# Antibody Fv variants against human Sushi domain-containing protein 2 (SUSD2)

Target (residues cited without a prefix): RLASAFGDPHFVTFDGTNFTFNGRGEYVLLEAALTDLRVQARAQPGTMSNGTETRGTGLTAVAVQEGNSDVVEVRLANRTGGLEVLLNQEVLSFTEQSWMDLKGMFLSVAAGDRVSIMLASGAGLEVSVQGPFLSVSVLLPEKFLTHTHGLLGTLNNDPTDDFTLHSGRVLPPGTSPQELFLFGANWTVHNASSL

Starting Fv (heavy chain H:, light chain L:, each numbered sequentially): VH: QVTLVESGGGVVQPGRSLRLSCAFSGFSLSTLGADVGWIRQAPGKGLEWVAEIMYQDEKRYNPALKSRFTISRDNSKNTLYLQMNSLRAEDTAVYFCARDRILVSSGWAFDIWGQGTTVTVSS VL: DIQMTQSPSFLSASVGDRVSITCKASQGISSYVAWYQQKPGKAPKLLIYDASTLQSGVPDRFSGSGSGTDFTLTISSLQPEDFATYYCQQLHEYPLTFGQGTKLEIK

Computed backbone of the complex, before any changes:
């Protein structure tokens, strides 16, 4: 099952719910206790080539860890406009080869602007550049059914509970714009939980 | 239901200061995602974006005005402010406050506007 | 700064006519365009956001199209209340610039 986040940022949950959340900070995209999978993203204004800021925010970094795997972060490169991949906070080089077999995950890089990550569980991430922001796709195998939380929603074939807060409270369909913004902000990563 | 009412306009001499206010009714400025701002219109001219303050109190300004104008808000009074210093004749305009759309779908835009307050800078 | 150039600056038309107003951005702005209507002595009114999405309460004779740099506001059958000045605005990046306006008058 596929979920994605892209643009300003626009989210498509695992069950197909679409929403936009113009947040600033670090957020939980996905948590799945089944494999201790955690995916977090940083949202911030983009910087255009002439130094101006975008009105909206978008994703500029994504980090993933599953169980005791290595921690991988993919982020926009500071100077070159492509992607950087960090392993446990140290930048990796793909000049010698376009793939790496890491602890609990496999990485591959295409053209410096697309990164694919396969986790031991069979979960996958694809990260690409989209203007001043990242585009992120998450693919989960069927064993994750009923086991996901975060901005990418619950994976239970029922989109009506995709807006589940950290507390477990569900925002109903037809929730006001103000309450939907609360959903996004509710999944803020605090410093102690940051990857 | 949501209304915005500007006040504080008037006739002032060049070099003087003026503070505009915008009172919100039917909508709380403390709402998460509530971004609000100022747009001005000189007589017979088009619209010019002045400034915006985000719900997290981040501020953005028209670069031509940044040195002289300050946006702020007081959530306890549900009021948006524009402090205008070192006023010049070219600042003569109707000043509108406006609310930016809260994004839970796509697209920003100023969806609710006040009726404006007139500032005239002349000797 | 992104410059928004509207065409035409002035348009004369009759009730029942179909009219189009264009707005061209100096660089790509995706779909982050809003269209406003303003009558003399009044505040602007939002018509269209996200290039093509109609604001609640706006008649469906108004429509928007375009992406990237070229955007169009269309009124399919002019009504007497549609004679006004129309503005586009980009909301892609700061400063949030407006087009210079298009005055639509009765012929």
């Amino acid at each position: 099952r596929l979920a994605s986040a892209f643009g300003d940022p626009h989210f498509v949950t695992f069950d197909g719910t679409n929403f936009t959340f113009n947040g600033r900070g670090e957020y939980v995209l996905l948590e799945a206790a089944l494999t201790d999978l955690r995916v977090q993203a940083r949202a911030q204004p983009g910087t255009m080539s002439n130094g101006t800021e975008t009105r909206g925010t978008g994703l500029t970094a994504v980090a993933v860890q599953e169980g005791n795997s290595d921690v991988v972060e993919v982020r926009l490169a500071n100077r070159t406009g492509g992607l950087e991949v960090l392993l446990n906070q140290e930048v990796l080089s793909f000049t010698e080869q376009s793939w790496m077999d890491l602890k609990g995950m496999f990485l591959s890089v295409a053209a410096g602007d697309r990164v694919s990550i396969m986790l031991a569980s069979g979960a996958g991430l694809e990260v690409s550049v989209q203007g001043p922001f990242l585009s992120v796709s998450v693919l989960l195998p069927e064993k994750f059914l009923t086991h996901t939380h975060g901005l990418l929603g619950t994976l239970n074939n029922d989109p009506t509970d995709d807006f589940t807060l950290h507390s477990g409270r569900v925002l109903p369909p037809g929730t006001s714009p103000q309450e939907l913004f609360l959903f996004g902000a509710n999944w803020t990563v605090h410093n102690a939980s940051s990857l | 239901q949501v209304t915005l009412v500007e006040s504080g306009g008037g006739v002032v001499q060049p070099g003087r200061s003026l503070r505009l206010s915008c009172a919100f009714s039917g909508f709380s400025l403390s709402t998460l995602g509530a971004d609000v701002g100022w747009i001005r219109q000189a007589p017979g001219k088009g619209l010019e974006w002045v400034a915006e303050i985000m719900y997290q109190d981040e501020k953005r300004y028209n670069p031509a005005l940044k040195s002289r104008f300050t946006i702020s808000r007081d959530n306890s009074k549900n009021t948006l402010y524009l402090q205008m210093n070192s006023l010049r004749a070219e600042d003569t305009a109707v000043y509108f406050c406006a609310r930016d759309r809260i994004l839970v779908s796509s697209g920003w835009a100023f969806d609710i506007w006040g009726q404006g307050t007139t500032v005239t800078v002349s000797s | 700064d992104i410059q928004m150039t509207q065409s035409p600056s002035f348009l004369s038309a009759s009730v029942g006519d179909r009219v189009s107003i264009t707005c061209k951005a100096s660089q790509g702005i995706s779909s982050y365009v809003a269209w406003y209507q303003q009558k003399p002595g009044k505040a602007p009114k939002l018509l269209i956001y996200d290039a093509s999405t109609l604001q609640s309460g706006v008649p469906d004779r108004f429509s928007g199209s375009g992406s990237g740099t070229d955007f169009t506001l269309t009124i399919s059958s002019l009504q007497p209340e549609d004679f006004a000045t129309y503005y586009c605005q980009q909301l892609h990046e700061y400063p949030l610039t407006f087009g210079q306006g298009t005055k639509l008058e009765i012929k």

All structures and binding outcomes here come from computation rather than measurement.

## The heavy-chain loops and their CDR-L3 neighbor

Variant 1 makes the swaps H:Q56R and H:V104F, and its predicted affinity is far lower than that of the start. Originally, H:Gln56 grazes Arg24 and H:Val104 rests on Pro177 and Leu180. The variant cannot be placed reliably on the target, so its contacts are unknown. Repulsion from Arg24 or crowding by the larger phenylalanine could be responsible. The start remains the working design.

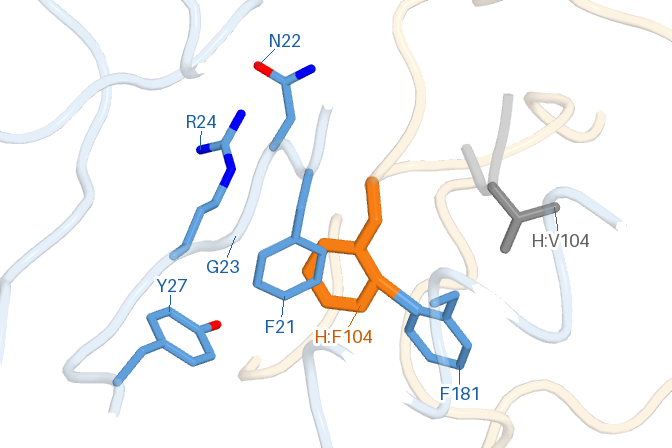
H:V104F near target Phe21, Asn22, Arg24 and Phe181, with the old binder overlaid on the new pose (old side chain gray, new one orange, target residues blue). Here and below, any dashes link polar atoms that lie close in one sampled model; some don't hold up in repeat predictions, and the text doesn't count them.

Variant 2 combines H:A34I with H:W108E and leaves predicted binding essentially unchanged. H:Trp108 lies against Asn22, Arg55 and Gly56, whereas the glutamate has a backbone hydrogen bond to Arg55. H:Ile34 just reaches Gln178, where alanine had no steady contact. H:Arg101 and H:Ile102 pick up contacts, perhaps offsetting the loss of H:Leu32's packing and H:Asp35's salt bridge to Arg55. Neither swap is kept.

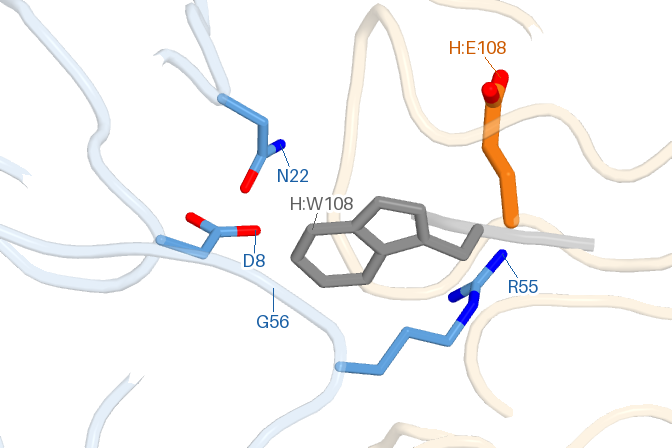
H:W108E with target Asp8, Asn22, Arg55 and Gly56.

Variant 3, carrying H:A34W and L:H92S, ranks worse and is set aside. L:His92 leans on Met48 and forms a backbone-to-backbone hydrogen bond with Arg55. Serine may be too short to reach Met48, or tryptophan too bulky for the alanine's place, but there is no dependable pose to test either idea.

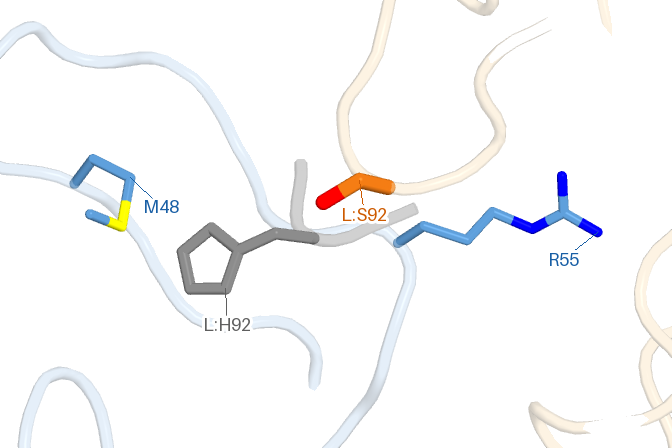
L:H92S with target Met48 and Arg55.

Variant 4 introduces H:A34Y and H:L103Y, and predicted binding is slightly improved. H:Leu103 only skims Thr20, Asn22 and Phe181, while the tyrosine settles against Pro177, Gln178 and Phe181 on a target helix. H:Tyr34 brushes Gln178. A broad ring plausibly covers this helix better, although the two swaps are not separated. Elsewhere, Arg55 gains packing from L:Leu91 but loses its salt bridges to H:Asp35 and H:Glu52, and H:Thr31 leaves Gln178. Both swaps enter the working design.

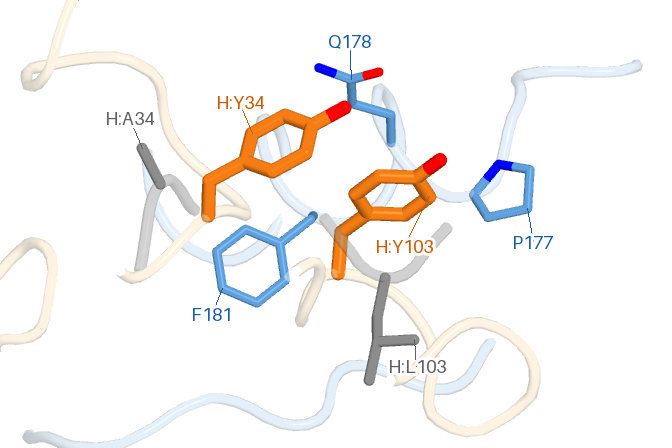
H:L103Y and H:A34Y with target Pro177, Gln178 and Phe181, the old binder overlaid on the new pose.

## Around the target's Met48–Arg55 loop

With L:E93I alone, variant 5 ranks about the same as the working design and is not adopted. The glutamate's hydrogen bond to Thr52 gives way to nonpolar contact with Met48 and Thr54, apparently an even trade.

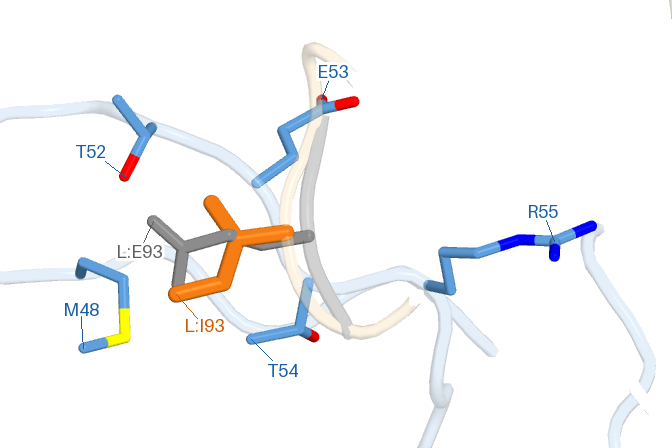
L:E93I beside target Met48 and Thr52 through Arg55.

Variant 6 pairs H:Y34A with H:D100K and is far less likely to bind, by the model. No reliable pose emerges. H:Tyr34 had only a glancing contact with Gln178, but H:Asp100 formed a salt bridge with Arg55. Since the starting design accommodates H:Ala34, the likelier cause is a positive lysine facing that arginine. Both swaps are dropped.

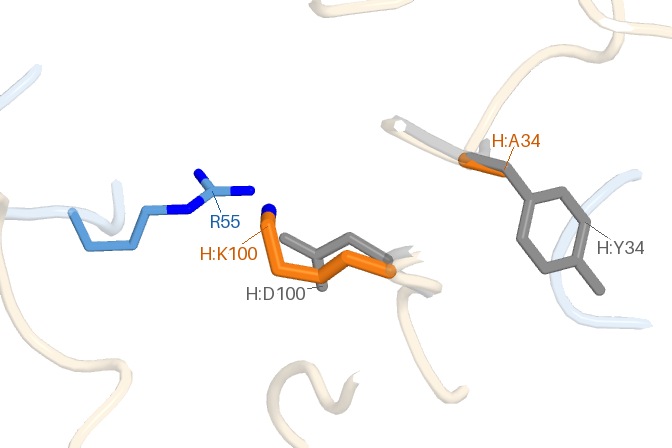
H:D100K and H:Y34A with target Arg55, the old binder overlaid on the new pose.

Variant 7 makes the single swap L:E93S, and predicted affinity is higher. Serine gives up the hydrogen bond to Thr52 and only lightly meets Met48 and Thr52 through Arg55. The gains lie elsewhere: H:Glu52 recovers its salt bridge with Arg55, and L:Gln27 contacts Met48 and hydrogen-bonds to Asn50, though L:Leu91 slips off Arg55. Because isoleucine also removed the charge without benefit, small size may be what lets the loop settle. L:Ser93 joins the working design.

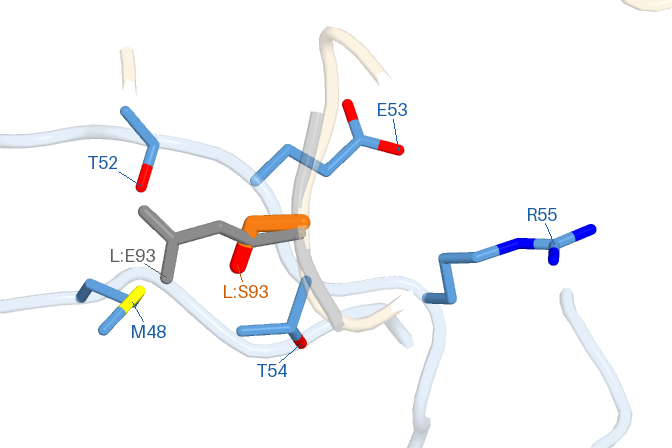
L:E93S beside target Met48 and Thr52 through Arg55.

In variant 8, H:W108E and L:H92Y together leave predicted binding greatly reduced. H:Glu108 retains the tryptophan's contact with Arg55 and adds a salt bridge. L:Tyr92 keeps the histidine's Met48 contact and backbone bond to Arg55, but loses Thr54. Farther off, the partners of Arg24 reshuffle and H:Leu32 leaves Leu182. These contacts do not readily explain so large a drop, and neither swap is retained.

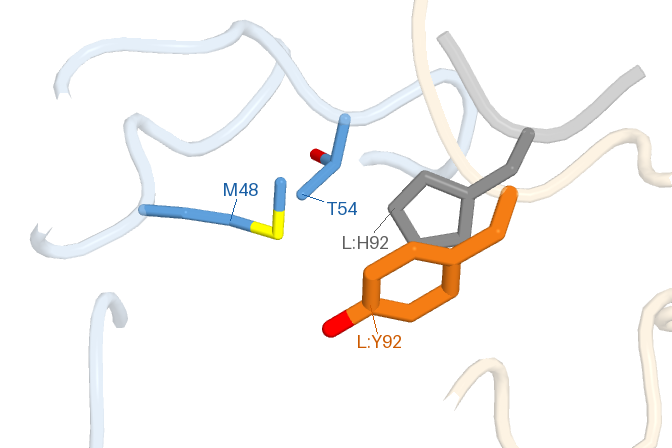
L:H92Y with target Met48 and Thr54.

Variant 9 tries L:Q27Y, with little change in predicted affinity. Tyrosine lies against Met48 as glutamine did, but lacks the hydrogen bond to Asn50, which suggests that this bond is dispensable. The working design keeps glutamine.

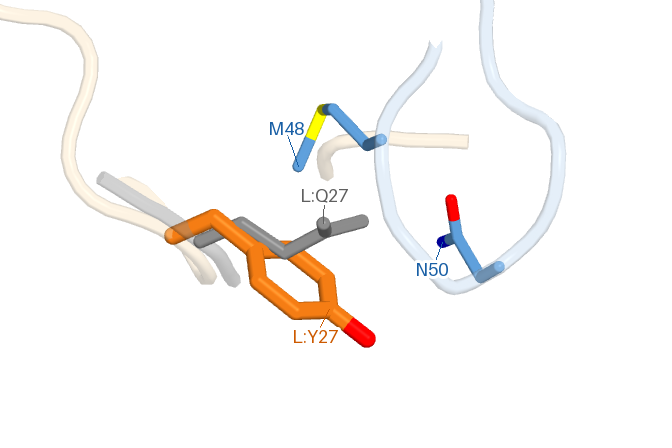
L:Q27Y with target Met48 and Asn50.

Variant 10, L:S93K, ranks far worse. Serine sat lightly against the target loop, whereas the lysine variant has no trustworthy pose. Glutamate and isoleucine are both accommodated here, so lysine's long reach or its positive charge near Arg55 may be the problem. Serine stays.

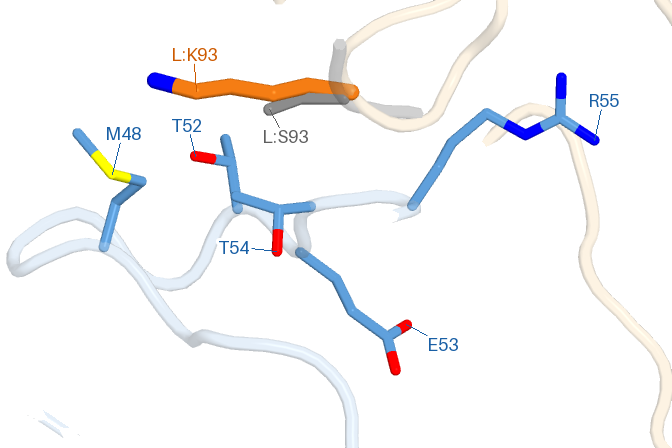
L:S93K beside target Met48 and Thr52 through Arg55.

## The surface spanning Arg24, Arg55 and Phe181

Variant 11 brings in H:M54W and H:I102Y and is more likely to bind, by the model. H:Trp54 rests on Arg24 as methionine did. H:Ile102 contacted only Phe181, but tyrosine also reaches Asn22, Arg24 and Arg55 and hydrogen-bonds to the Asn22 backbone. Arg24 loses its salt bridge to H:Glu58, gains one to H:Asp35, engages H:Gln56 more fully and is no longer close to the like-charged H:Arg60. Aromatic rings suit the flat, charged ends of arginines, so either swap could contribute. Both pass into the working design.

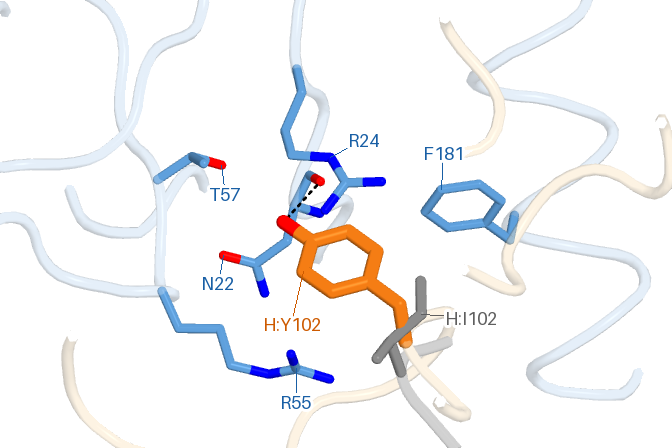
H:I102Y among target Asn22, Arg24, Arg55, Thr57 and Phe181.

For variant 12, with H:Y103L and L:H92D, predicted affinity is lower. Leucine holds Gln178 and Phe181 but loses the tyrosine's contact with Pro177, while aspartate preserves the histidine's backbone bond to Arg55. That arginine loses its links to H:Glu52 and H:Arg101, though it gains a backbone bond to L:Leu91. Thinner helix coverage or the disturbance around Arg55 could account for the result. The pair is discarded.

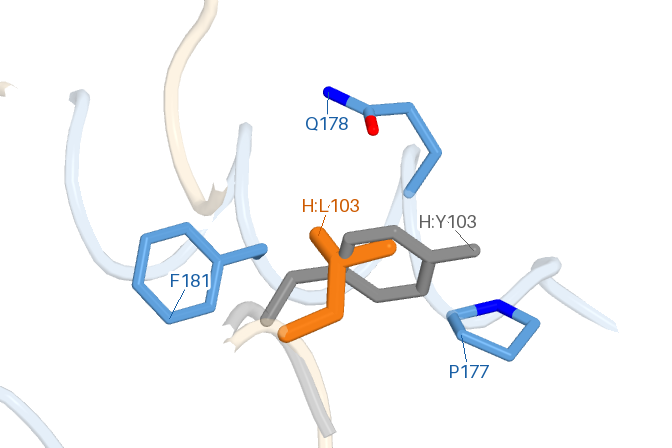
H:Y103L with target Pro177, Gln178 and Phe181.

Variant 13 replaces two aromatics through H:Y34L and H:W108L, and predicted binding is reduced. H:Leu34 loses the faint contact with Gln178. H:Leu108 hardly reaches Arg55, where tryptophan covered both Arg55 and Gly56. H:Arg101 and H:Tyr102 also let go of Arg55, suggesting a looser fit despite its new salt bridge with H:Asp35. The working design keeps both rings.

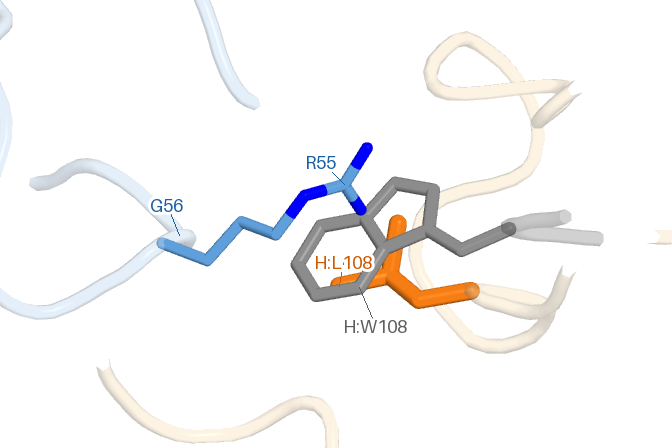
H:W108L with target Arg55 and Gly56.

Variant 14 combines H:D35N with H:Y102I and ranks far worse. The neutral asparagine loses the salt bridge to Arg24 and merely brushes Arg55. Isoleucine retains only Phe181 among the tyrosine's partners, and H:Gln56 also disengages from Arg24. Poorer enclosure of Arg24 is a plausible cause, though neither swap can be blamed alone. Neither is carried forward.

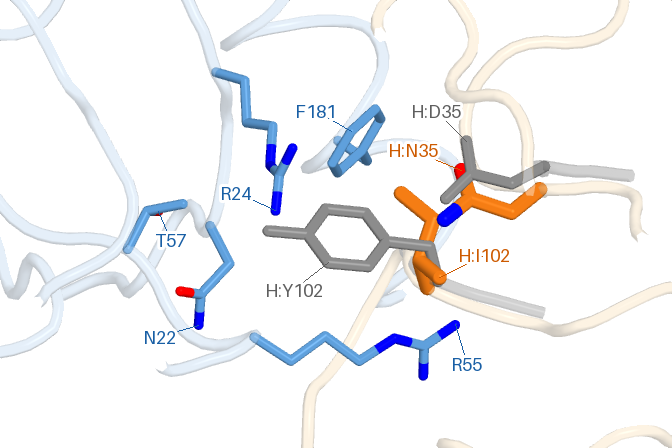
H:Y102I and H:D35N among target Asn22, Arg24, Arg55, Thr57 and Phe181.

## The whole interface

Variant 11 is the best overall, carrying H:A34Y, H:M54W, H:I102Y, H:L103Y and L:E93S. It ranks far better than the start, and its interface is predicted with confidence.

Final sequence: VH: QVTLVESGGGVVQPGRSLRLSCAFSGFSLSTLGYDVGWIRQAPGKGLEWVAEIWYQDEKRYNPALKSRFTISRDNSKNTLYLQMNSLRAEDTAVYFCARDRYYVSSGWAFDIWGQGTTVTVSS VL: DIQMTQSPSFLSASVGDRVSITCKASQGISSYVAWYQQKPGKAPKLLIYDASTLQSGVPDRFSGSGSGTDFTLTISSLQPEDFATYYCQQLHSYPLTFGQGTKLEIK

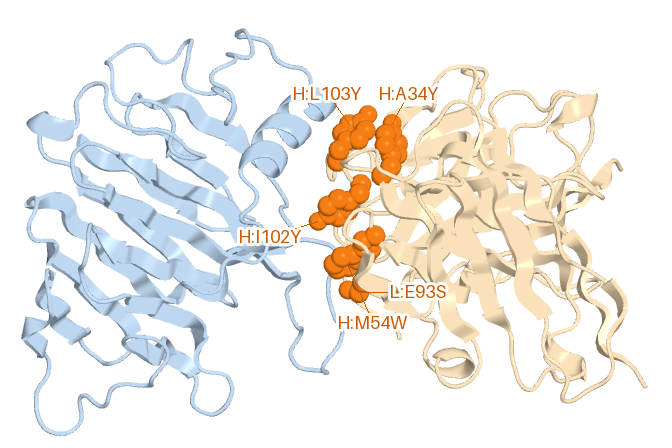
The final complex, with the target pale blue, the binder pale orange and side chains that differ from the start as orange spheres.

The predictions favor surrounding the target's Arg55 and Arg24 with acids and aromatic rings. Arg55 pairs with H:Glu52 and H:Asp100, is flanked by H:Tyr102, H:Trp108, L:Leu91 and L:Tyr94, and takes backbone hydrogen bonds from H:Arg101 and L:His92. Arg24 pairs with H:Asp35, hydrogen-bonds to H:Gln56 and lies against H:Trp54 and H:Tyr102. The acidic Glu53 takes a positive partner, H:Arg60, and a backbone bond from L:Tyr94.

On the helix from Pro177 to Leu182, they favor nonpolar and aromatic cover from H:Leu32, H:Tyr55, H:Tyr102, H:Tyr103 and H:Val104. At L:93, a small serine fares best of the residues tried.

The predictions disfavor lysine at L:93 and, on the less certain evidence of paired swaps, new positive charges at H:56 or H:100, neutralizing H:Asp35, replacing L:His92, and trading the CDR-H3 rings for aliphatic side chains. An added salt bridge does not by itself ensure higher predicted affinity, so each swap is best judged together with the contacts that shift around it.